Designing a nanobody against a bacterial N-acetyltransferase

A leucine on a helix near the end of the chain marks this site on the target, bacterial 2,3,4,5-tetrahydropyridine-2,6-dicarboxylate N-acetyltransferase. The binder is a nanobody. Every structure and binding verdict here comes from computation, not experiment.

Target sequence: MIQSLGSHCPSIDPTAFVAENATLVGKVSVGPGASVWYGAVLRADLAAIQVGAGSNIQDNCVLHLDEGMPCLVGEGVTVGHGAILHGCTIEDNCLIGMGAILLNGAVIGRDSMVGAGALITQNTVIPAGSLVLGSPAKVKRMLTPEEVESIRRSAQEYRQMAALHQVGK

Starting nanobody: QVKLEESGGGLVQAGRSLRLSCAASEHLSSLYRMGWFRQAPGKERESVAVIRIEDDGTSYADSVKGRFTISRDNAKKTLYLQMNSLKPEDTAVYYCAAISKSNLSGISWGQGTQVTVSS

Structure prediction before any mutation:
């Protein structure tokens, strides 16, 4: 379901994949080659949601926000199944593990990995290249160059999968 | 699980045609989606053409619309890509891809076939 709120309409790049049962409401932008998977809810009723080029918002994710606190997803980001992103910023080439919860004002620095089920509390700033685990989450170490490359490869694989799912009638 | 083998690549002059084939190890009816991807030197692998096996619904990259045609032959377990009016920018390794109905989370890839278009 793609729904406008007044003059604020979802803007979806023609090359993006949006699953039929995903819900996009209000000021949502979905960039080139990005994908929004089955049952995901992106509700931009109080501020903007941006999904950068080549990023994937996997099944049953919830993206929401508060006034003055947009939800910003950079380029080449993987947001794992059932993650909750609320008023946070995720920089380029990050992997957000399934079921993670990111709260208002959280910032995930580029090339970082957030573990499954992690809780990133309000206004927490995670440095670039971090491995972050737990509830509440802590930086455990820096990622290796191979791990950073694996994040890029995962996003690429999701772009390829999305292309195979994107077949019109 | 499904094994894919591409053939039909080669060197061809611009403006000419080439037909790629992809032989599958199982009946195409067991597959959900099939497609052709390509990778030029220094670039990411990109979608070229995709077909939905159930009803032959297709999708093409803008750069190949009107020039390339994806098709299949169920009896031969083969996917085709007819490439007409070839341009130097079509030069790439072409890969066959499939998603099986029994495993929707993984993509099976062929080994690729080189297509080189000379001016």
């Amino acid at each position: 379901m793609i729904q406008s709120l007044g003059s604020h309409c979802p803007s979806i790049d023609p090359t993006a994949f949006v699953a039929e049962n995903a819900t996009l409401v209000g000021k949502v932008s979905v960039g080139p080659g990005a994908s929004v998977w089955y049952g995901a809810v992106l509700r931009a009723d109080l501020a903007a949601i941006q999904v950068g080029a080549g990023s994937n918002i996997q099944d049953n994710c919830v993206l929401h926000l508060d006034e003055g606190m947009p939800c910003l997803v950079g380029e080449g980001v993987t947001v794992g199944h059932g993650a909750i992103l609320h008023g946070c910023t995720i920089e380029d080439n990050c992997l957000i593990g399934m079921g993670a919860i990111l709260l208002n004002g959280a910032v995930i620095g580029r090339d970082s990995m957030v573990g499954a089920g992690a809780l990133i509390t309000q206004n927490t700033v995670i440095p670039a290249g971090s491995l972050v685990l737990g509830s509440p989450a802590k930086v455990k170490r820096m990622l290796t160059p191979e791990e950073v490359e694996s994040i890029r490869r995962s996003a690429q694989e999701y772009r390829q999968m999305a292309a195979l799912h994107q077949v019109g009638k | 699980q499904v094994k894919l083998e591409e053939s039909g690549g080669g060197l061809v002059q611009a403006g000419r045609s080439l037909r790629l084939s992809c032989a599958a190890s199982e009946h195409l009816s067991s597959l959900y989606r099939m497609g052709w991807f390509r990778q030029a030197p220094g670039k990411e692998r990109e979608s070229v053409a995709v077909i939905r096996i159930e009803d032959d619904g297709t999708s093409y990259a803008d750069s190949v619309k009107g020039r390339f045609t994806i098709s299949r032959d169920n009896a031969k377990k083969t996917l085709y890509l007819q490439m007409n009016s070839l341009k130097p920018e079509d030069t790439a390794v072409y890969y066959c891809a499939a998603i099986s109905k029994s495993n929707l989370s993984g993509i099976s890839w062929g080994q690729g076939t080189q297509v080189t278009v000379s001016s």

Numbering is sequential along each chain, with no antibody scheme. Residues numbered 156 and above belong to the target, and all lower numbers to the nanobody.

That leucine, Leu164, initially meets the nanobody's Arg33, Phe37, Val50, Ile99 and Ile107. Nearby, Glu44 forms a salt bridge with Arg159, Trp109 rests on Gln160, and Arg52 hydrogen-bonds to the backbone of Val167 in the loop beyond the helix. Each mutant is built from, and compared with, the best design so far, called the working design.

1. Problem: Is the Gly35Pro + Ser59Asp mutant predicted to bind worse? Solution: Yes, far worse, with no reliable pose. Gly35 in CDR1 lies at the edge of Leu164, and Ser59 in CDR2 grazes Gln166 and Val167. Proline may distort the strand that glycine occupies, though the pair cannot separate this from the added charge.

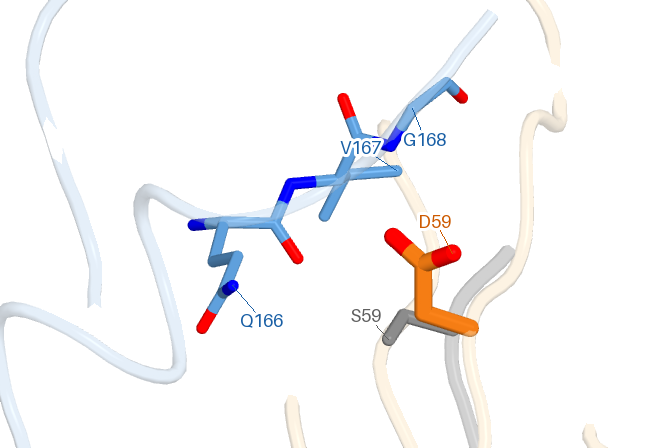
Ser59Asp laid onto the earlier pose near Gln166, Val167 and Gly168, with the old side chain gray, the new one orange and target residues blue. Each close-up shows one of several predicted models, with close polar atoms joined by dashes; a bond that most other predictions lack is treated as absent in the text.

2. Problem: Is Arg52Lys + Leu104Phe expected to keep, gain or lose binding? Solution: Likely to keep it. Lys52 gives up arginine's hydrogen bond and only brushes Val167, while CDR3 position 104 goes from grazing Met161 to no steady contact. The bond seems dispensable here, perhaps because lysine is still long, flexible and positive. The working design stands.

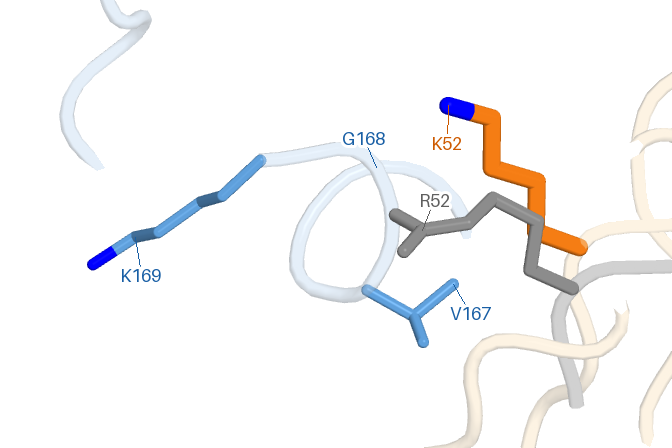
Arg52Lys beside the target's Val167, Gly168 and Lys169.

3. Problem: Does Ile107Trp leave predicted binding increased, decreased or unchanged? Solution: Greatly decreased. Ile107 in CDR3 nestles against Gln160, Met161 and Leu164, whereas the mutant has no dependable placement. An indole is probably too large for this close fit against the helix.

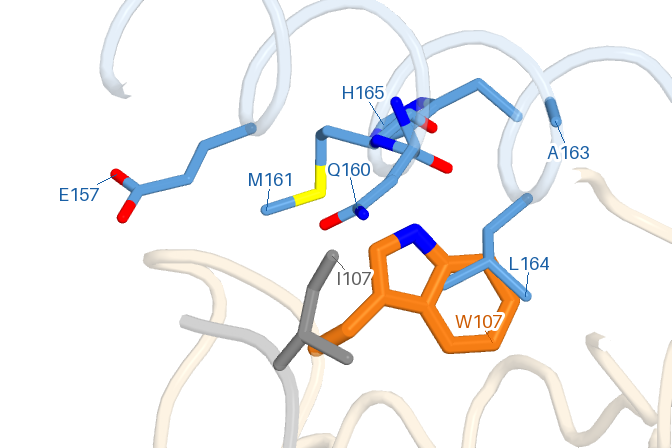
Ile107Trp laid onto the earlier pose near Gln160, Met161 and Leu164.

4. Problem: Does Ser59Gly + Leu104Ile cost any predicted binding? Solution: No, binding holds about level. Gly59 stays lightly against Gln166 and Val167 and also reaches Gly168, while Ile104 skims Met161 as leucine does. A new backbone hydrogen bond between Thr58 and Gly168 brings no evident gain, and neither mutation is kept.

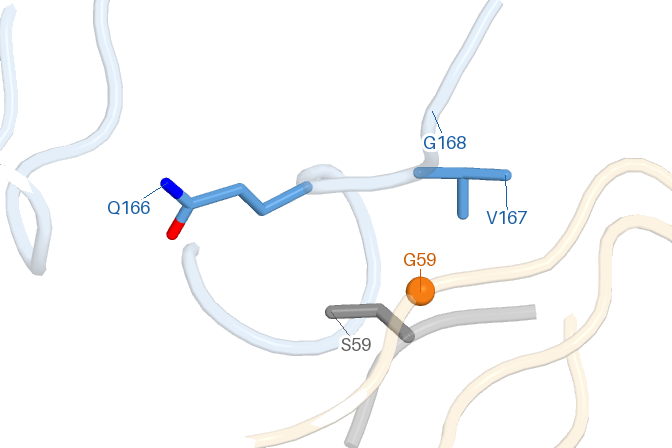
Ser59Gly beside Gln166, Val167 and Gly168.

5. Problem: Does Gly106Lys compromise modelled binding relative to the working design? Solution: No, it is an improvement. This CDR3 position has only glancing contact with Met161 before and after, so its contacts do not explain the gain. Replacing a flexible glycine might steady the loop beside Ile107. Lys106 joins the working design.

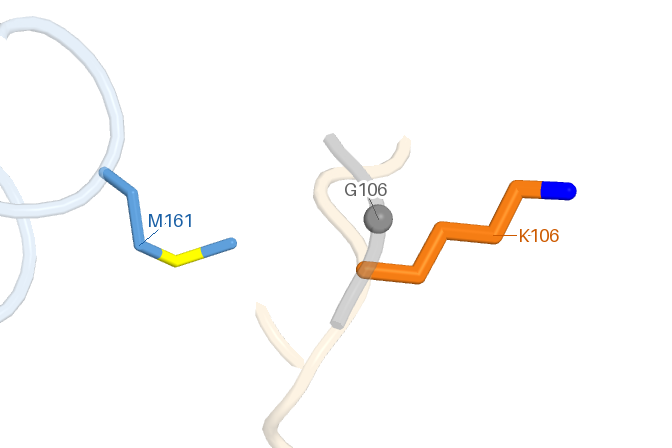
Gly106Lys near Met161.

6. Problem: Does Ser59Asp improve the predicted fit to the target? Solution: No, binding is essentially unchanged. Ser59 now leans on Val167, and aspartate does the same, so serine stays. Tolerance of the charge here makes Pro35 the likelier cause of the first mutant's loss.

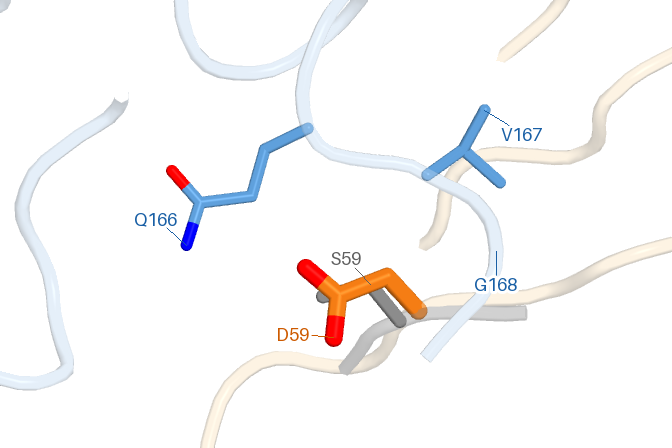
Ser59Asp beside Gln166, Val167 and Gly168.

7. Problem: Is the Ser59Asn + Leu104Phe mutant predicted to bind worse? Solution: No, about equally. Asn59 trades contact with Val167 for contact with Gln166 and a hydrogen bond to its backbone. Phe104, like leucine, hardly reaches Met161. The new bond may merely replace one to water, and the pair is set aside.

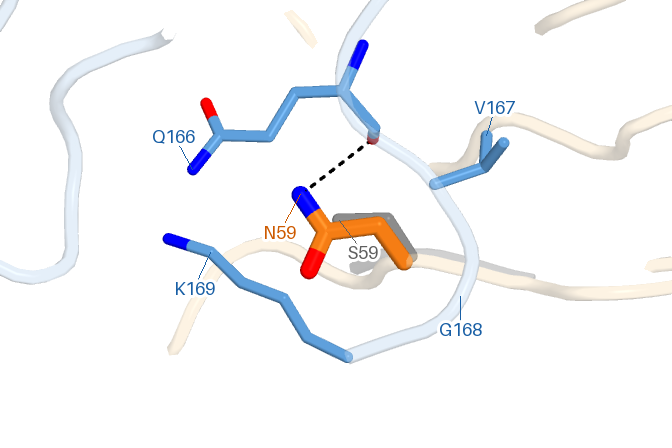
Ser59Asn beside Gln166, Val167 and Gly168.

8. Problem: Is Arg52Tyr + Gly57Ile expected to keep, gain or lose binding? Solution: Likely to lose a great deal, and no convincing pose emerges. In the working design's CDR2, Arg52 lies against Val167 and Gly57 just brushes it. A rigid ring or a branched side chain could crowd this loop, and the pair does not show which.

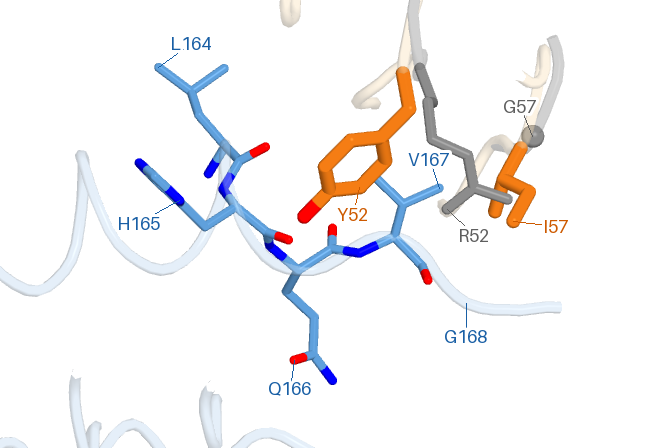
Arg52Tyr + Gly57Ile laid onto the earlier pose near Gln166, Val167 and Gly168.

9. Problem: How does Gly57Ile + Ile99Leu classify for predicted binding: increased, decreased or unchanged? Solution: Increased. Ile57 makes real contact with Val167, plausibly covering hydrophobic surface that glycine cannot. Leu99 in CDR3 keeps isoleucine's contacts with Met161 and Leu164. Both enter the working design, with neither isolated as the cause. Suspicion for the previous loss shifts to Tyr52.

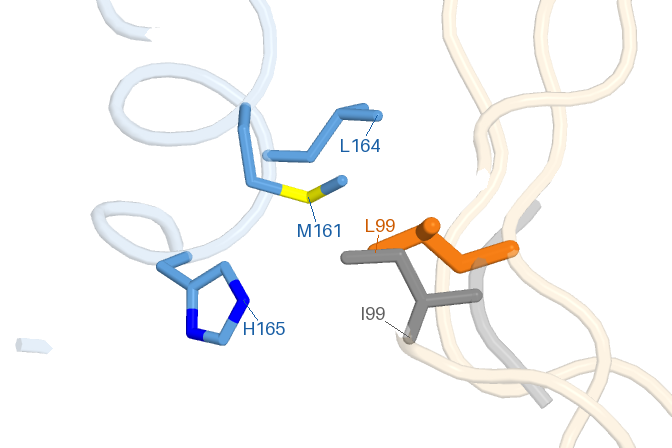
Ile99Leu against Met161, Leu164 and His165.

10. Problem: Does Leu99Ile + Ser105His cost anything in computed binding? Solution: No, it holds. Either isomer at 99 sits against Met161 and Leu164, and His105 is as peripheral to Met161 as serine. This hints that Ile57 supplies the preceding gain, although His105 clouds the comparison. Leu99 and Ser105 remain.

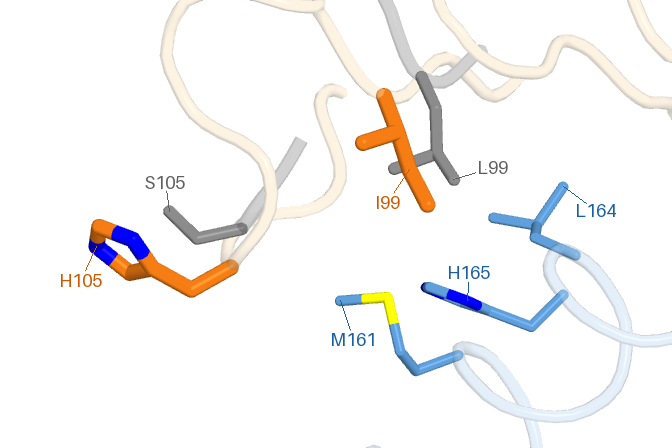
Leu99Ile + Ser105His near Met161, Leu164 and His165.

11. Problem: Does Leu99Trp + Ser105Asn compromise predicted binding? Solution: Yes, severely, leaving no trustworthy pose. Leu99 fits against Met161 and Leu164, while Ser105 scarcely meets Met161. Since histidine is accepted at 105, tryptophan overfilling the space at 99 is the more plausible explanation.

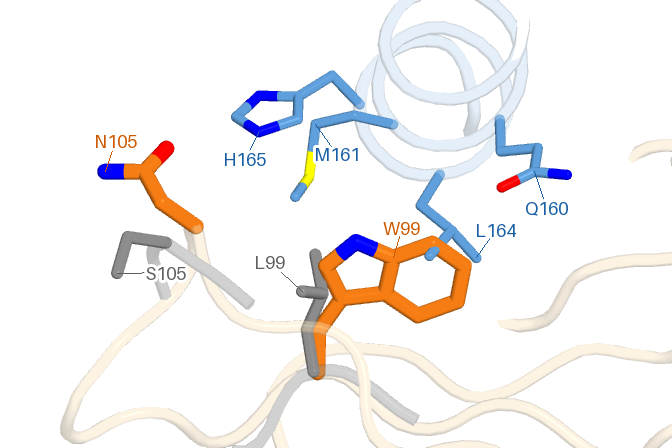
Leu99Trp + Ser105Asn laid onto the earlier pose near Gln160, Met161 and Leu164.

12. Problem: Does Leu99Asp + Ile107Val improve modelled complementarity? Solution: No, predicted binding worsens sharply and the placement becomes uncertain. Both original residues cover Met161 and Leu164, and Ile107 also meets Gln160. Aspartate would bury a charge on hydrophobic side chains and valine could leave a gap. Either may be responsible.

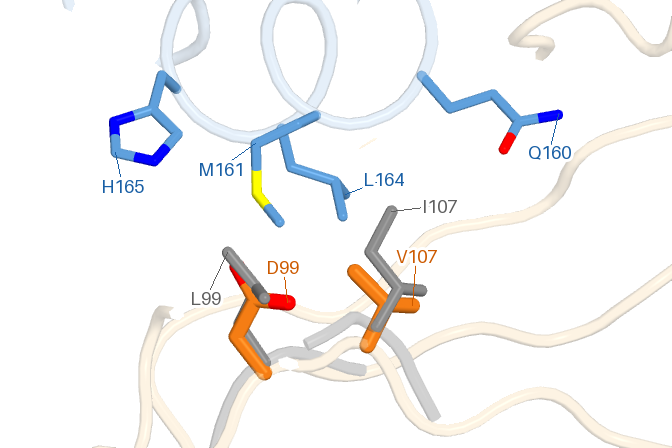
Leu99Asp + Ile107Val laid onto the earlier pose near Gln160, Met161 and Leu164.

13. Problem: Is Ser59Asp, now alongside Ile57 and Leu99, predicted to bind worse? Solution: No, about equally. Aspartate again retains serine's contact with Val167, suggesting that its charge can stay exposed to water. Ser59 remains.

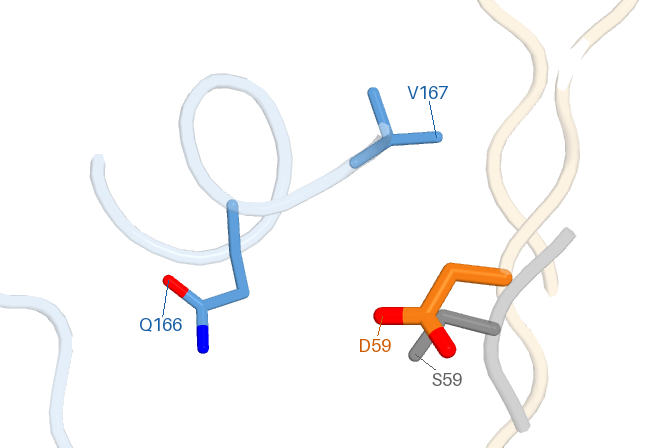
Ser59Asp beside Gln166 and Val167.

14. Problem: Is Leu104Val + Ser105Tyr expected to keep, gain or lose binding? Solution: Likely to keep it. Both positions still only skirt Met161, with Val104 also grazing His165. This stretch of CDR3 seems too far out for size to matter much, and the working design is unchanged.

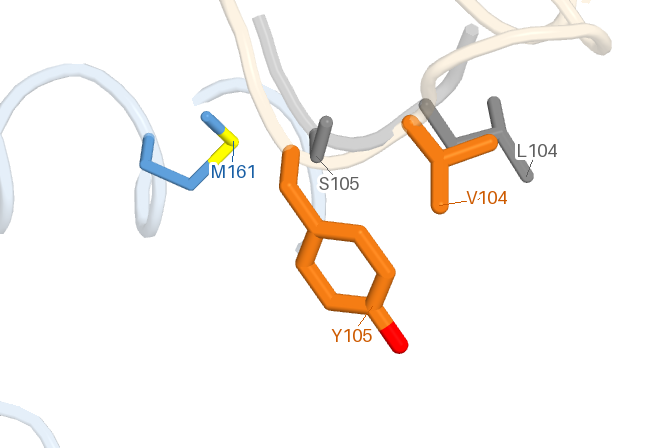
Leu104Val + Ser105Tyr near Met161.

15. Problem: Is predicted binding increased, decreased or unchanged by Arg52Tyr + Ile107Leu? Solution: Greatly decreased, with no settled pose. Arg52 by now only grazes Val167 and Gly168, while Ile107 still presses on Gln160, Met161 and Leu164. Leucine's different branching may fit poorly, but Tyr52 already features in one large loss and could account for this one.

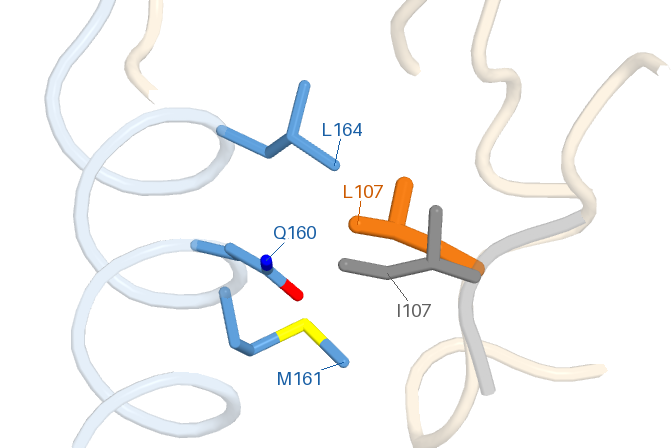
Ile107Leu laid onto the earlier pose near Gln160, Met161 and Leu164.

16. Problem: Does Arg52Thr + Thr58Leu cost any predicted binding? Solution: Yes, much is lost, and the model cannot place the nanobody with confidence. Both original residues touch Val167 only lightly, as Arg52 does Gly168, so contacts explain little. Losing the long positive side chain or reshaping CDR2 might be responsible.

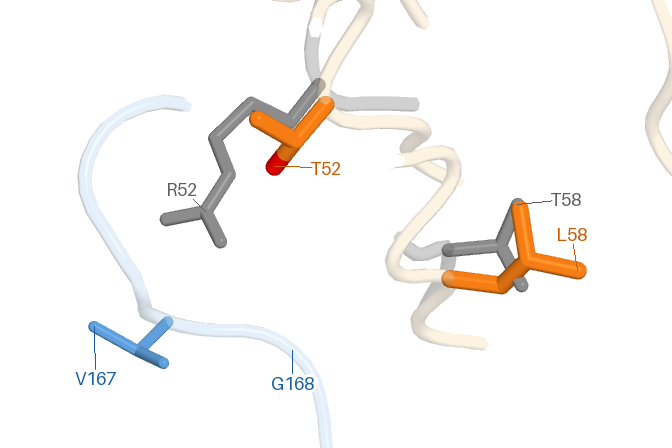
Arg52Thr + Thr58Leu near Val167 and Gly168.

17. Problem: Does Arg33Val + Leu104Pro compromise modelled binding? Solution: No, it improves it. Arg33 in CDR1 lies against Leu164 and Val167 and hydrogen-bonds to both backbones. Val33 keeps only the side-chain contact with Leu164, and Arg52 regains its bond to the Val167 backbone. Pro104 stays marginal to Met161. Valine may suit the hydrophobic surface, or proline may stiffen CDR3. Both are carried forward.

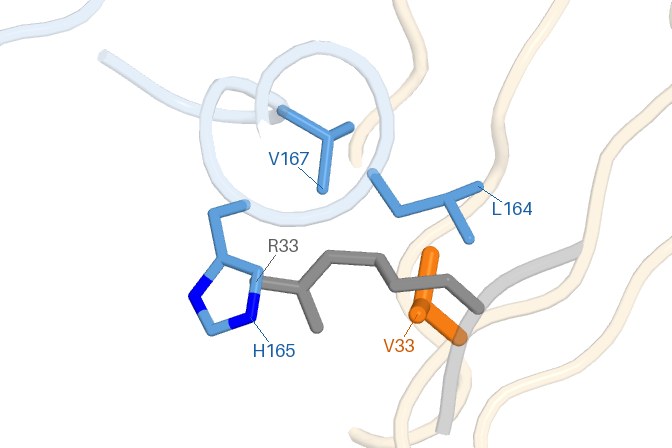
Arg33Val beside Leu164, His165 and Val167.

18. Problem: Does Arg52Trp improve the predicted fit at the interface? Solution: No, binding is predicted to be far worse, with no credible pose. The mutation removes an arginine that lies against Val167 and bonds to its backbone. As lysine is tolerated earlier without that bond, the indole's bulk or the lost charge seems the likelier cause.

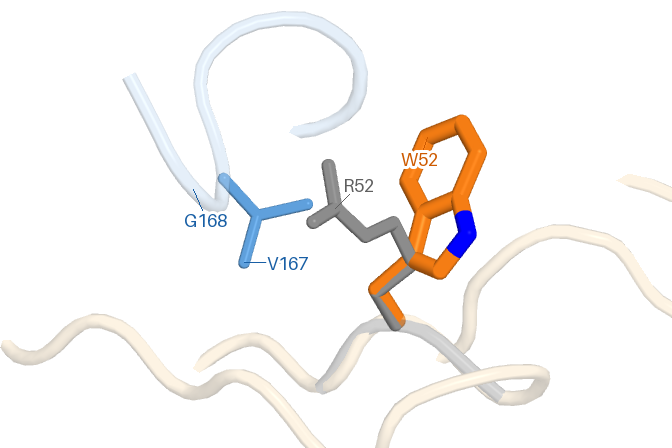
Arg52Trp laid onto the earlier pose near Val167 and Gly168.

The best design overall is mutant 17, which differs from the start by Arg33Val + Gly57Ile + Ile99Leu + Leu104Pro + Gly106Lys. It is predicted to bind far better than the starting nanobody, with moderate confidence in the modelled interface.

Final nanobody: QVKLEESGGGLVQAGRSLRLSCAASEHLSSLYVMGWFRQAPGKERESVAVIRIEDDITSYADSVKGRFTISRDNAKKTLYLQMNSLKPEDTAVYYCAALSKSNPSKISWGQGTQVTVSS

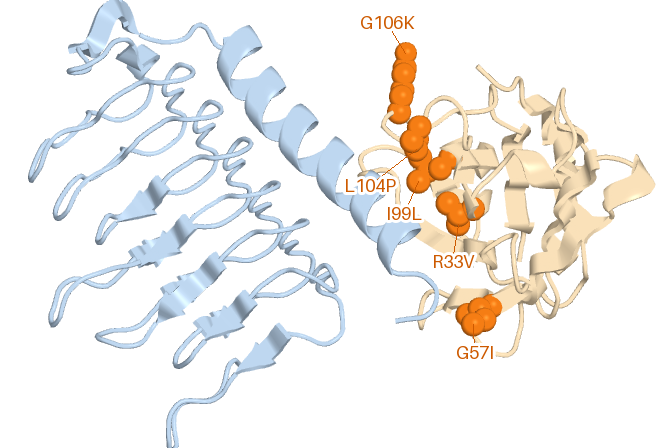
The whole final complex, with the target pale blue, the nanobody pale orange and side chains that differ from the start as orange spheres.

What does this target want from a binder? The predictions favor a close hydrophobic fit around Met161 and Leu164, with leucine or isoleucine at nanobody position 99 and isoleucine at 107. Val33, Phe37 and Val50 complete the cover of Leu164. Phe37 and Trp109 meet Gln160, and Glu44 pairs with Gln156 and Arg159, though Phe37, Glu44, Val50 and Trp109 are never varied.

At the Val167 loop, the predictions favor a long, flexible, positive side chain at 52. They also favor Lys106 and, as parts of pairs, Ile57, Val33 and Pro104. Positions 59, 104 and 105 accept varied side chains, and extra hydrogen bonds around 59 bring no predicted gain. The clearest things to avoid are tryptophan at 52 or 107. On evidence from paired mutations, the predictions also disfavor tyrosine or threonine at 52, bulk or negative charge at 99, and proline at 35.